# Recognition of an acyl-CoA thioesterase by a nanobody

Target, an acyl-CoA thioesterase from Variovorax sp.: MELVPKVIPMPKDCNVNGDIFGGWVMAHCDMAASVIPVRHARGRMATVAVNEFVFKQPVRLGDILSFYSKLLRIGRTSITVSVEVFAERAIAQGAYIKVTEATFTYVAIDDHGRPRPIPRD

Starting nanobody: QVQLAETGGGLVQPGGARTLSCAASESSIKNYDLGWYRQAPGKPRELVAEILINDYAIYGDSLKGRFTISRDNAANTVNLQMNNLAPEDTALYYCNALLASYTSSTDYWGQGTQVTVSS

Predicted starting complex, target first:
């Protein structure tokens, strides 16, 4: 697994109870998942599928999130990665717990949005 | 090593429909990206449809939503439903299976089945 970002949620990212919106976590997972595929696609790509997205624990204001990604497959036009998200909980003396995991698939596209082969050396 | 056999080709009237089937043997297809490609005489082979291991389908640009790819892991087959066929769809249609990892990939091809749409 590669650390792709470390992110601190802000008050604007939470609901009235101080829980961070699941949509915020999902958006950051997509951004984090794209880091490895960008290196392989060598151009434009699109997120085409998210599989097995699991919120294991809530994310709260005051957490520090670390996003890890791992390359799983490089197909003809597609790249598949896993994402795991860990929270450092201040109240739990910096407990480092998995809060989210998912699998993302990206497709390489040309300037017209058409699928294109991923370069191979 | 997976082996692929295409069936379902033949002569079709314009506007007609046809289902191509690709039977796989020697290996389960569940861990493969599967696809249909076509090649008309004097033209390069082109993507018709691809279905990924997670069942996400990718279609070639020229199909205008007329074709549908599906996989049946239990029957070990991949199918192409073709609707509203036109003379430009005349080609040799090939089944493909791609076994991919993060380090390598290997293509397996069938022999092809001819689809001819009368003009």
């Amino acid at each position: 697994m590669e650390l792709v970002p470390k992110v601190i949620p802000m008050p604007k990212d939470c609901n009235v109870n101080g829980d961070i919106f699941g949509g915020w976590v999902m958006a950051h997972c997509d951004m984090a998942a794209s880091v490895i595929p960008v290196r392989h696609a060598r151009g434009r790509m699109a997120t085409v599928a998210v599989n097995e997205f699991v919120f294991k624990q809530p994310v709260r204001l005051g957490d520090i999130l670390s996003f890890y990604s791992k390359l799983l497959r490089i197909g003809r036009t597609s790249i598949t990665v896993s994402v795991e998200v860990f929270a450092e909980r201040a109240i739990a003396q910096g407990a480092y717990i998995k809060v989210t995991e998912a699998t993302f698939t990206y497709v390489a596209i040309d300037d017209h949005g058409r699928p294109r082969p991923i370069p191979r050396d | 090593q997976v082996q692929l056999a295409e069936t379902g080709g033949g002569l079709v009237q314009p506007g007609g429909a046809r289902t191509l089937s690709c039977a796989a043997s020697e290996s389960s297809i569940k861990n493969y990206d599967l696809g249909w490609y076509r090649q008309a005489p004097g033209k390069p082979r082109e993507l018709v449809a691809e279905i990924l291991i997670n069942d996400y389908a990718i279609y070639g640009d020229s199909l205008k939503g007329r074709f549908t790819i599906s996989r049946d892991n239990a029957a070990n087959t991949v199918n192409l439903q073709m609707n509203n066929l036109a003379p430009e769809d005349t080609a040799l249609y090939y089944c493909n299976a791609l076994l991919a990892s993060y380090t390598s990939s290997t293509d397996y091809w069938g022999q092809g089945t001819q689809v001819t749409v009368s003009s």

The site spans several target strands and neighboring loops. Target Arg73, Arg76, Arg114 and Arg120 supply positive charge, while Val48, Val107 and Pro115 form a nonpolar patch. The nanobody approaches with all three complementarity-determining regions (CDRs) and part of its framework.

Residues are numbered sequentially along each chain, not by an antibody scheme, and every substitution is in the binder. All structures and binding outcomes here are computed predictions, not measurements. Each step modifies the current lead, initially the starting nanobody, and is compared with it.

## Step 1: Tyr56→Trp

Tyr56→Trp, in CDR2, ranks worse. Both rings rest against target Val48, so the larger indole finds no additional partner in this setting. The contacts do not explain the decline, and tyrosine stays.

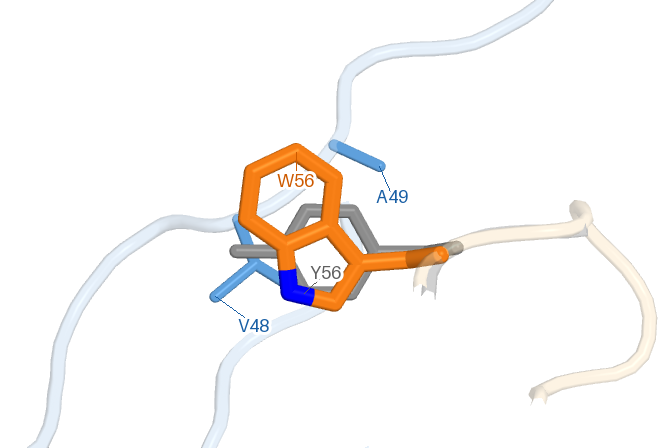
Tyr56→Trp near target Val48 and Ala49, with the old side chain gray, the new one orange and target residues blue. In every panel, a dashed line is a polar contact in that particular model; the text follows the consensus of the predictions, so the two can differ.

## Step 2: Asp33→Gln and Ile53→Gln

Together, Asp33→Gln in CDR1 and Ile53→Gln in CDR2 are predicted to impair binding severely. Both original residues hold target Arg73, the aspartate by a salt bridge and the isoleucine by nonpolar contact. The variant cannot be placed reliably, plausibly because neutral, polar glutamine reproduces neither interaction well.

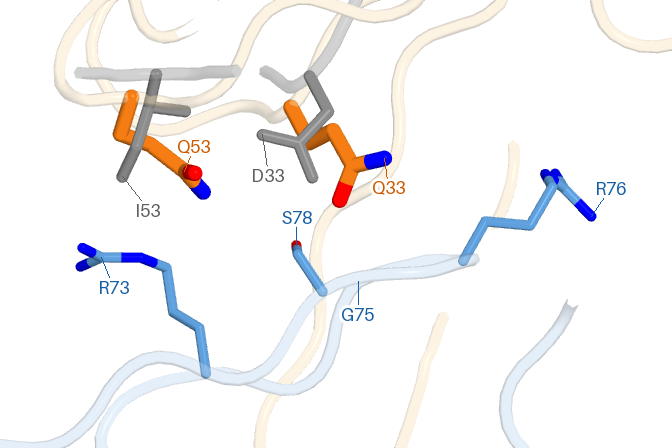
Asp33→Gln and Ile53→Gln with target Arg73, Gly75, Arg76 and Ser78.

## Step 3: Leu98→Gln

Leu98→Gln, in CDR3, ranks far worse. Leucine lies against target Gly75 and Arg76, whereas glutamine yields no dependable model of the complex. Its long, polar side chain may be costly to bury against this loop.

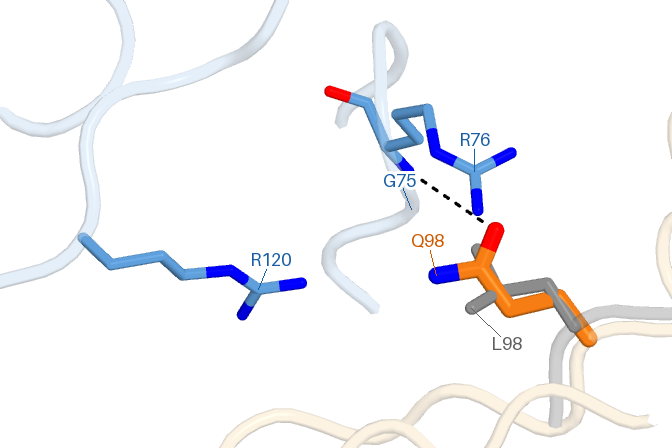
Leu98→Gln beside target Gly75, Arg76 and Arg120.

## Step 4: Ile53→Phe and Ala100→Arg

The variant with Ile53→Phe and the CDR3 substitution Ala100→Arg is expected to be a much weaker binder. Ile53 leans on target Arg73, and Ala100 grazes target residues 73 to 75. The new binding mode is uncertain. An added arginine could crowd or repel this positive surface, although neither substitution is tested alone.

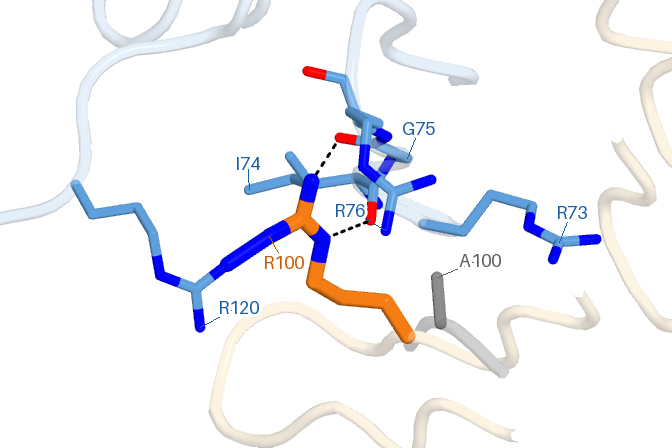
Ala100→Arg near target Arg73, Ile74, Gly75, Arg76 and Arg120.

## Step 5: Ile58→Thr and Asp107→His

Predicted affinity is lower with Ile58→Thr in CDR2 and Asp107→His in CDR3. The smaller threonine keeps target Pro115 but loses Val107, and histidine gives up the salt bridge to target Arg76. Binder Tyr37 also releases that arginine. Binder Glu50 turns from target Thr77 to Arg76, and Asn54 and Tyr56 gain nonpolar contacts, apparently without offsetting the losses.

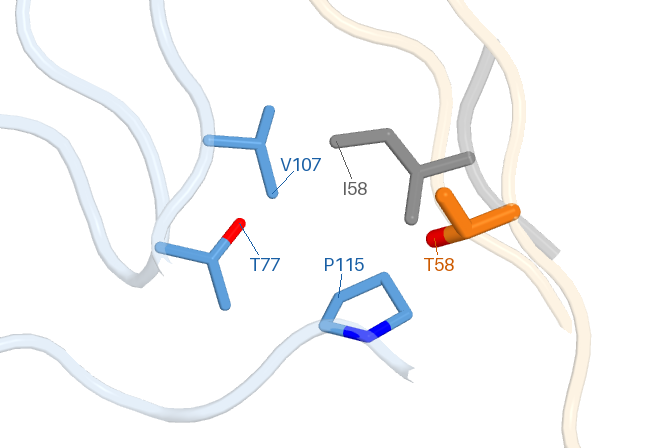
Ile58→Thr beside target Thr77, Val107 and Pro115.

## Step 6: Asp33→Glu and Asn54→Asp

Combining Asp33→Glu with Asn54→Asp in CDR2 is computed to be highly unfavorable. In the lead, Asp33 pairs with target Arg73, and Asn54 hydrogen-bonds to target Asn51 and Thr105. No trustworthy arrangement emerges for the variant. Glutamate keeps the charge but lengthens the reach, while aspartate lacks asparagine's hydrogen-bond donor; either could matter.

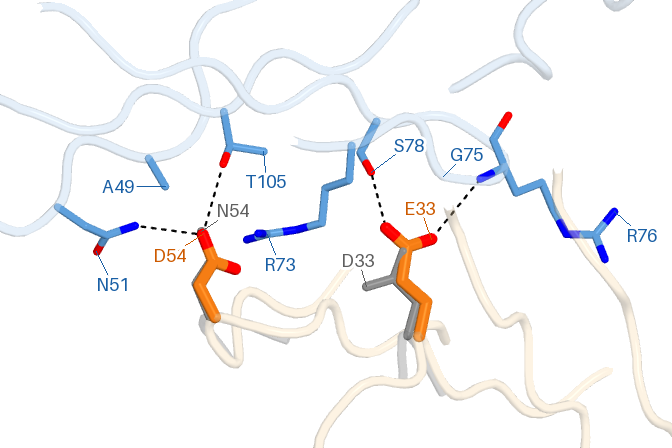
Asp33→Glu and Asn54→Asp among target residues including Asn51, Arg73 and Thr105.

## Step 7: Ile58→Leu and Tyr102→Glu

Ile58→Leu with Tyr102→Glu in CDR3 ranks better, and the pair enters the current lead. Leucine preserves the contacts with target Val107 and Pro115. Glutamate, like tyrosine, touches target Leu71 and shares a backbone hydrogen bond with Leu72. Unchanged contacts leave the gain unexplained, though extra negative charge may suit this basic site.

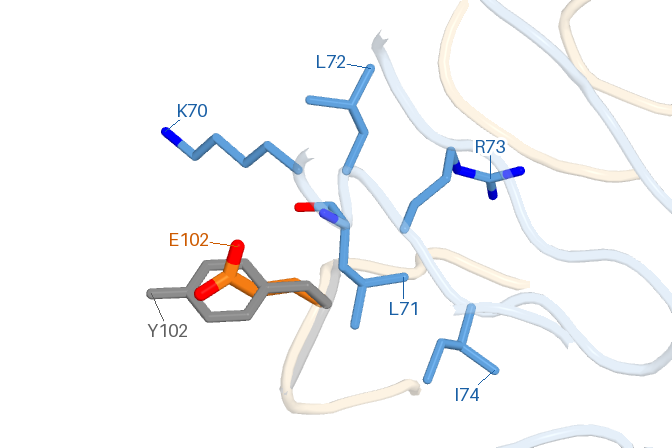
Tyr102→Glu along target residues Lys70 to Ile74.

## Step 8: Ile53→Tyr

Ile53→Tyr is predicted to improve binding and is retained. Both side chains contact target Arg73, but an aromatic ring offers arginine a broad face and possibly a cation–π interaction. This hints that Arg100, more than Phe53, was the difficulty in step 4.

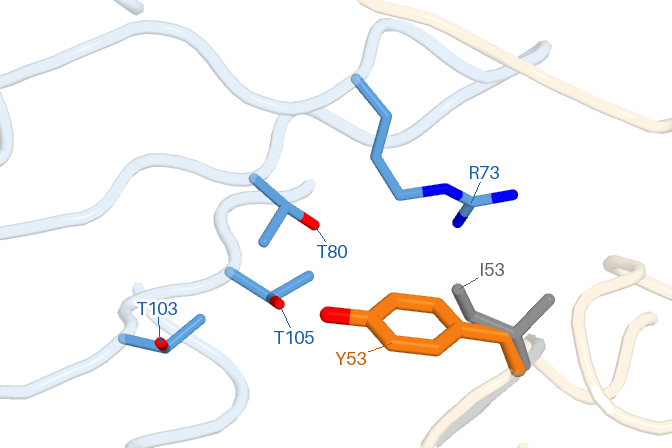
Ile53→Tyr with target Arg73, Thr80, Thr103 and Thr105.

## Step 9: Asp33→Ser and Ser101→Glu

With Asp33→Ser and the CDR3 substitution Ser101→Glu, predicted affinity is far lower. Serine cannot replace the salt bridge to target Arg73, and the model no longer settles on an interface. Ser101 bonds to target Ile74 through its backbone, which glutamate could in principle also do, so suspicion falls mainly on position 33.

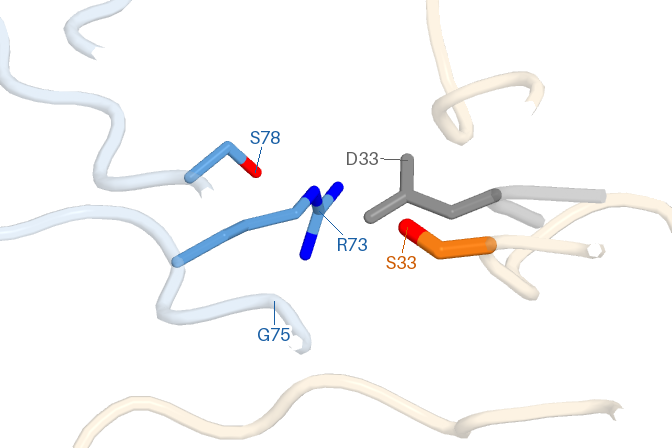
Asp33→Ser near target Arg73, Gly75 and Ser78.

## Step 10: Leu98→Thr

Leu98→Thr ranks about the same, and the lead keeps leucine. Threonine only brushes target Arg73 and Arg76, and binder Asn96 loses its hydrogen bond to Arg76. Binder Glu102 shifts from target Leu71 to Leu72, while binder Leu47 and Ser105 gain contact with target Pro115 and Gly75, respectively. These adjustments may compensate for a compact residue in a way they could not for glutamine.

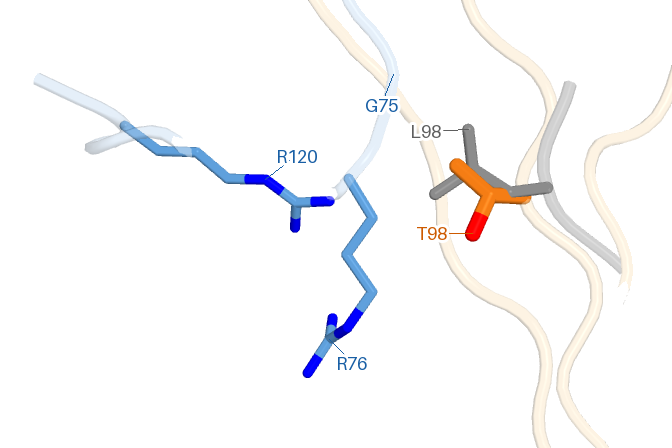
Leu98→Thr beside target Gly75, Arg76 and Arg120.

## Step 11: Leu52→Ser and Asp107→Glu

Leu52→Ser in CDR2, joined by Asp107→Glu, ranks far worse. Leu52 covers target Ser78 and Asp107 pairs with target Arg76, but the variant's position is unresolved. Serine may leave a cavity, or the longer acid may misalign the salt bridge.

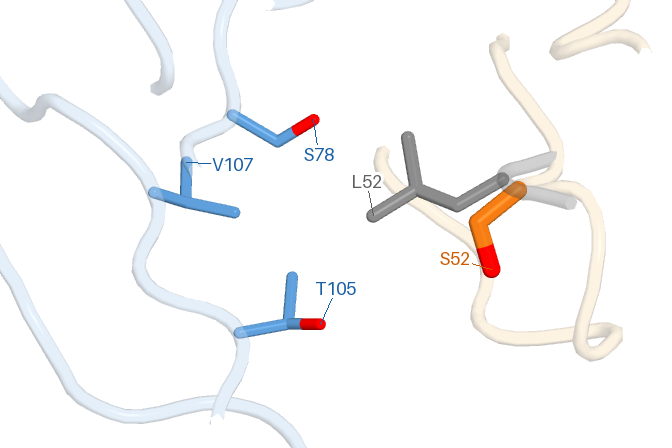
Leu52→Ser, overlaid on the lead's pose, near target Ser78, Thr105 and Val107.

## Step 12: Tyr56→Gln and Asp107→Tyr

Tyr56→Gln plus Asp107→Tyr is expected to give a weaker binder. Glutamine only skims target Val48, where the ring sat firmly, and Tyr107 trades the salt bridge for glancing contact with target Arg76 and Arg120. Binder Asn96 also lets go of Arg76. A new hydrogen bond from binder Ser105 to the backbone of target Ile74 seems insufficient compensation.

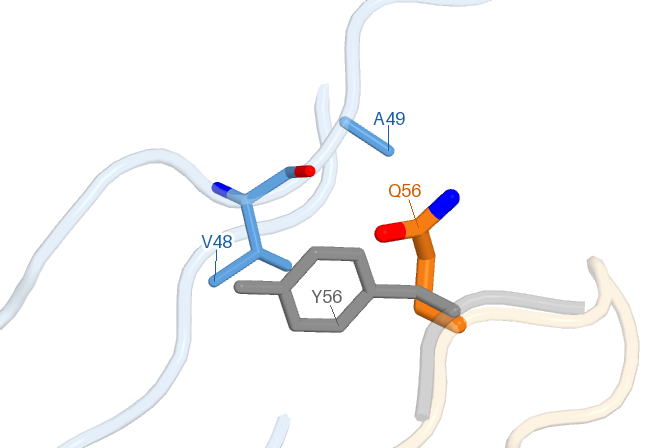
Tyr56→Gln next to target Val48 and Ala49.

## Step 13: Asn31→Tyr and Tyr56→Leu

Asn31→Tyr in CDR1 and Tyr56→Leu are together computed to be strongly unfavorable. Position 31 remains at the fringe of target Arg73, leucine still meets target Val48, and binder Glu102 adds contact with target Leu72. Nothing in these contacts accounts for so large a drop.

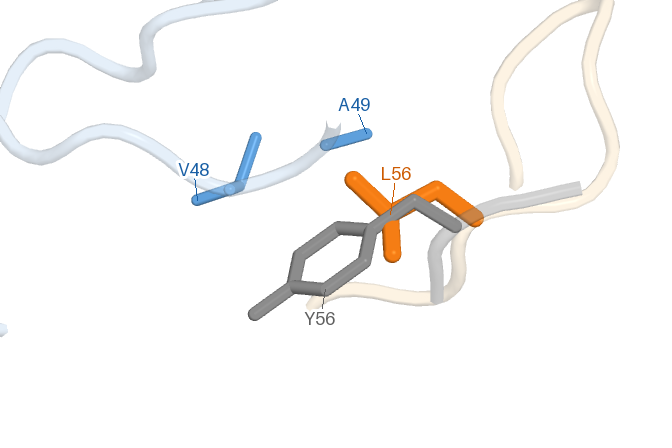
Tyr56→Leu next to target Val48 and Ala49.

## Step 14: Asp33→Ser and Ala100→Ser

Predicted affinity falls sharply with Asp33→Ser and Ala100→Ser. In the current lead both positions engage target Arg73, through charge and a methyl group, respectively. The variant has no well-defined binding mode, and since the change at position 100 is modest, the missing acid is the likelier cause.

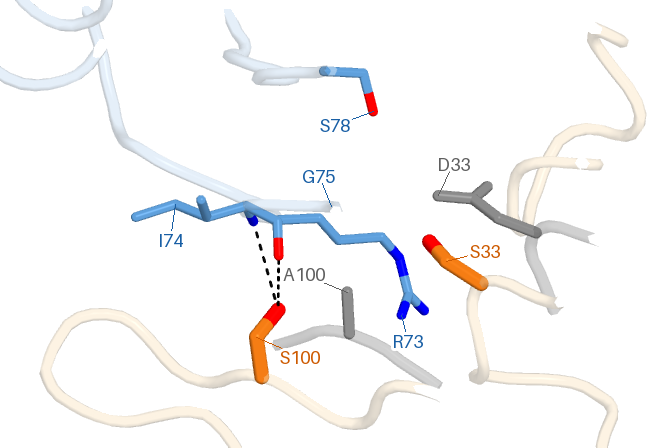
Asp33→Ser and Ala100→Ser with target Arg73, Ile74, Gly75 and Ser78.

## Step 15: Leu52→Tyr and Tyr56→Arg

Leu52→Tyr with Tyr56→Arg is predicted to impair binding greatly. The original residues sit against target Ser78 and Val48, respectively, while their replacements cannot be located with confidence. Tyrosine may be too bulky for the leucine's space, and arginine brings charge to a nonpolar patch.

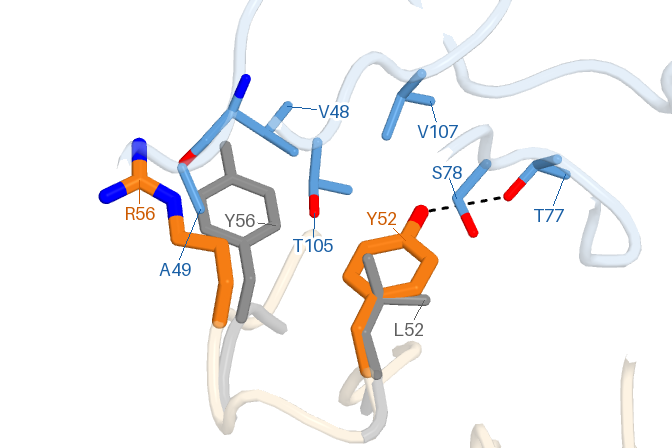
Leu52→Tyr and Tyr56→Arg among target residues including Val48, Ser78 and Val107.

## Step 16: Asp33→Ser and Tyr53→Met

The combination of Asp33→Ser and Tyr53→Met ranks far worse. It removes both the acid and the ring that flank target Arg73, and no reliable complex results. Every replacement of Asp33 has ended this way, which suggests a central role, although each came with a second substitution.

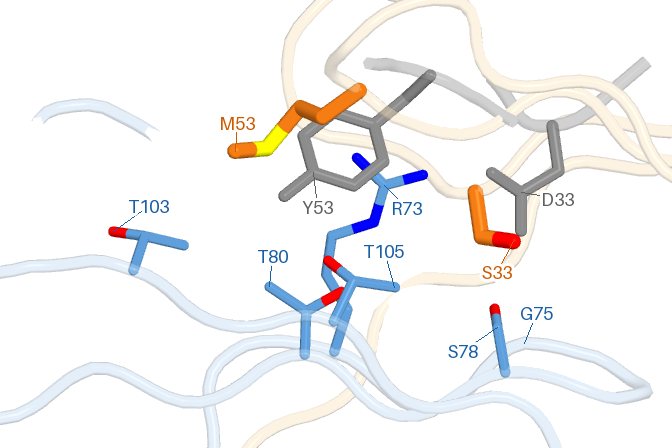
Asp33→Ser and Tyr53→Met among target residues including Arg73, Ser78 and Thr80.

## Step 17: Asn31→Tyr and Tyr56→Arg

Asn31→Tyr paired with Tyr56→Arg has lower predicted affinity. Position 31 again makes only marginal contact with target Arg73. Arginine keeps contact with target Val48 and adds a hydrogen bond to its backbone, perhaps explaining why it fares less poorly than leucine did alongside Tyr31. That Arg56 permits a defined complex here points toward Tyr52 as the larger problem in step 15.

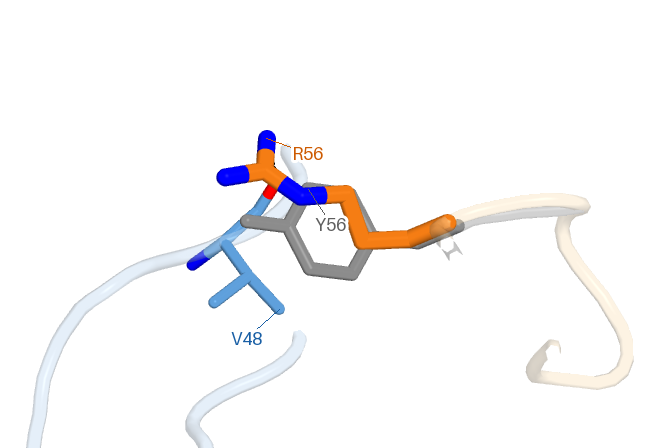
Tyr56→Arg beside target Val48.

## Step 18: Tyr56→Trp and Leu58→Tyr

Tyr56→Trp with Leu58→Tyr is expected to make a stronger binder and becomes the current lead. Tryptophan now spans target Val48, Val107 and Pro115. Tyr58 yields Val107, keeps Pro115 and hydrogen-bonds to target Thr77, while binder Glu50 exchanges Thr77 for a salt bridge with target Arg76. Tryptophan alone ranked worse on the starting sequence, so its value may depend on its neighbors; Tyr58 is never tested separately.

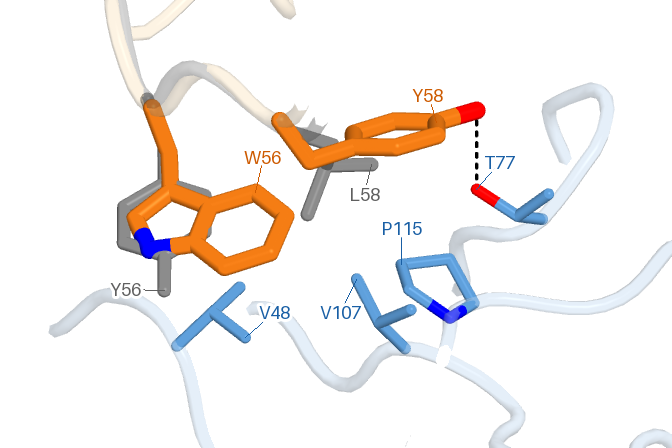
Tyr56→Trp and Leu58→Tyr with target Val48, Thr77, Val107 and Pro115.

## The final design

The best design carries Ile53→Tyr, Tyr56→Trp, Ile58→Tyr and Tyr102→Glu. It ranks far better than the starting nanobody, and its interface is modelled with confidence.

Final sequence: QVQLAETGGGLVQPGGARTLSCAASESSIKNYDLGWYRQAPGKPRELVAEILYNDWAYYGDSLKGRFTISRDNAANTVNLQMNNLAPEDTALYYCNALLASETSSTDYWGQGTQVTVSS

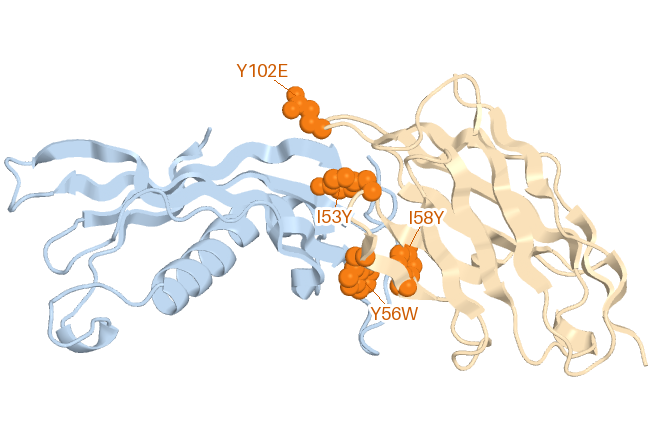
The final complex, with the target pale blue, the binder pale orange and side chains that differ from the start as orange spheres.

## What the target asks of a binder

The predictions favor short acids facing the target's arginines: binder Asp33 at Arg73 and Asp107 at Arg76. Binder Glu50, Tyr37 and Asn96 also surround Arg76, and framework Asp61 pairs with target Arg114. An aromatic residue at binder position 53, the only improvement made by a single substitution, joins the small Ala100 against Arg73.

Over the target's nonpolar patch, the favored arrangement is binder Trp56 together with Tyr58. Nearby, binder Leu52 provides a medium-sized hydrophobic side chain and Asn54 an amide for hydrogen bonding. In CDR3, positions 101 and 102 bond to the target strand through their backbones, with glutamate accepted at 102, and position 98 takes leucine or threonine.

The predictions disfavor glutamine at 98. On the less certain evidence of paired substitutions, they also argue against neutralizing or lengthening Asp33 or Asp107, resizing Leu52, charging position 54, placing arginine at 100 or tyrosine at 31, and giving up the aromatic ring at 56.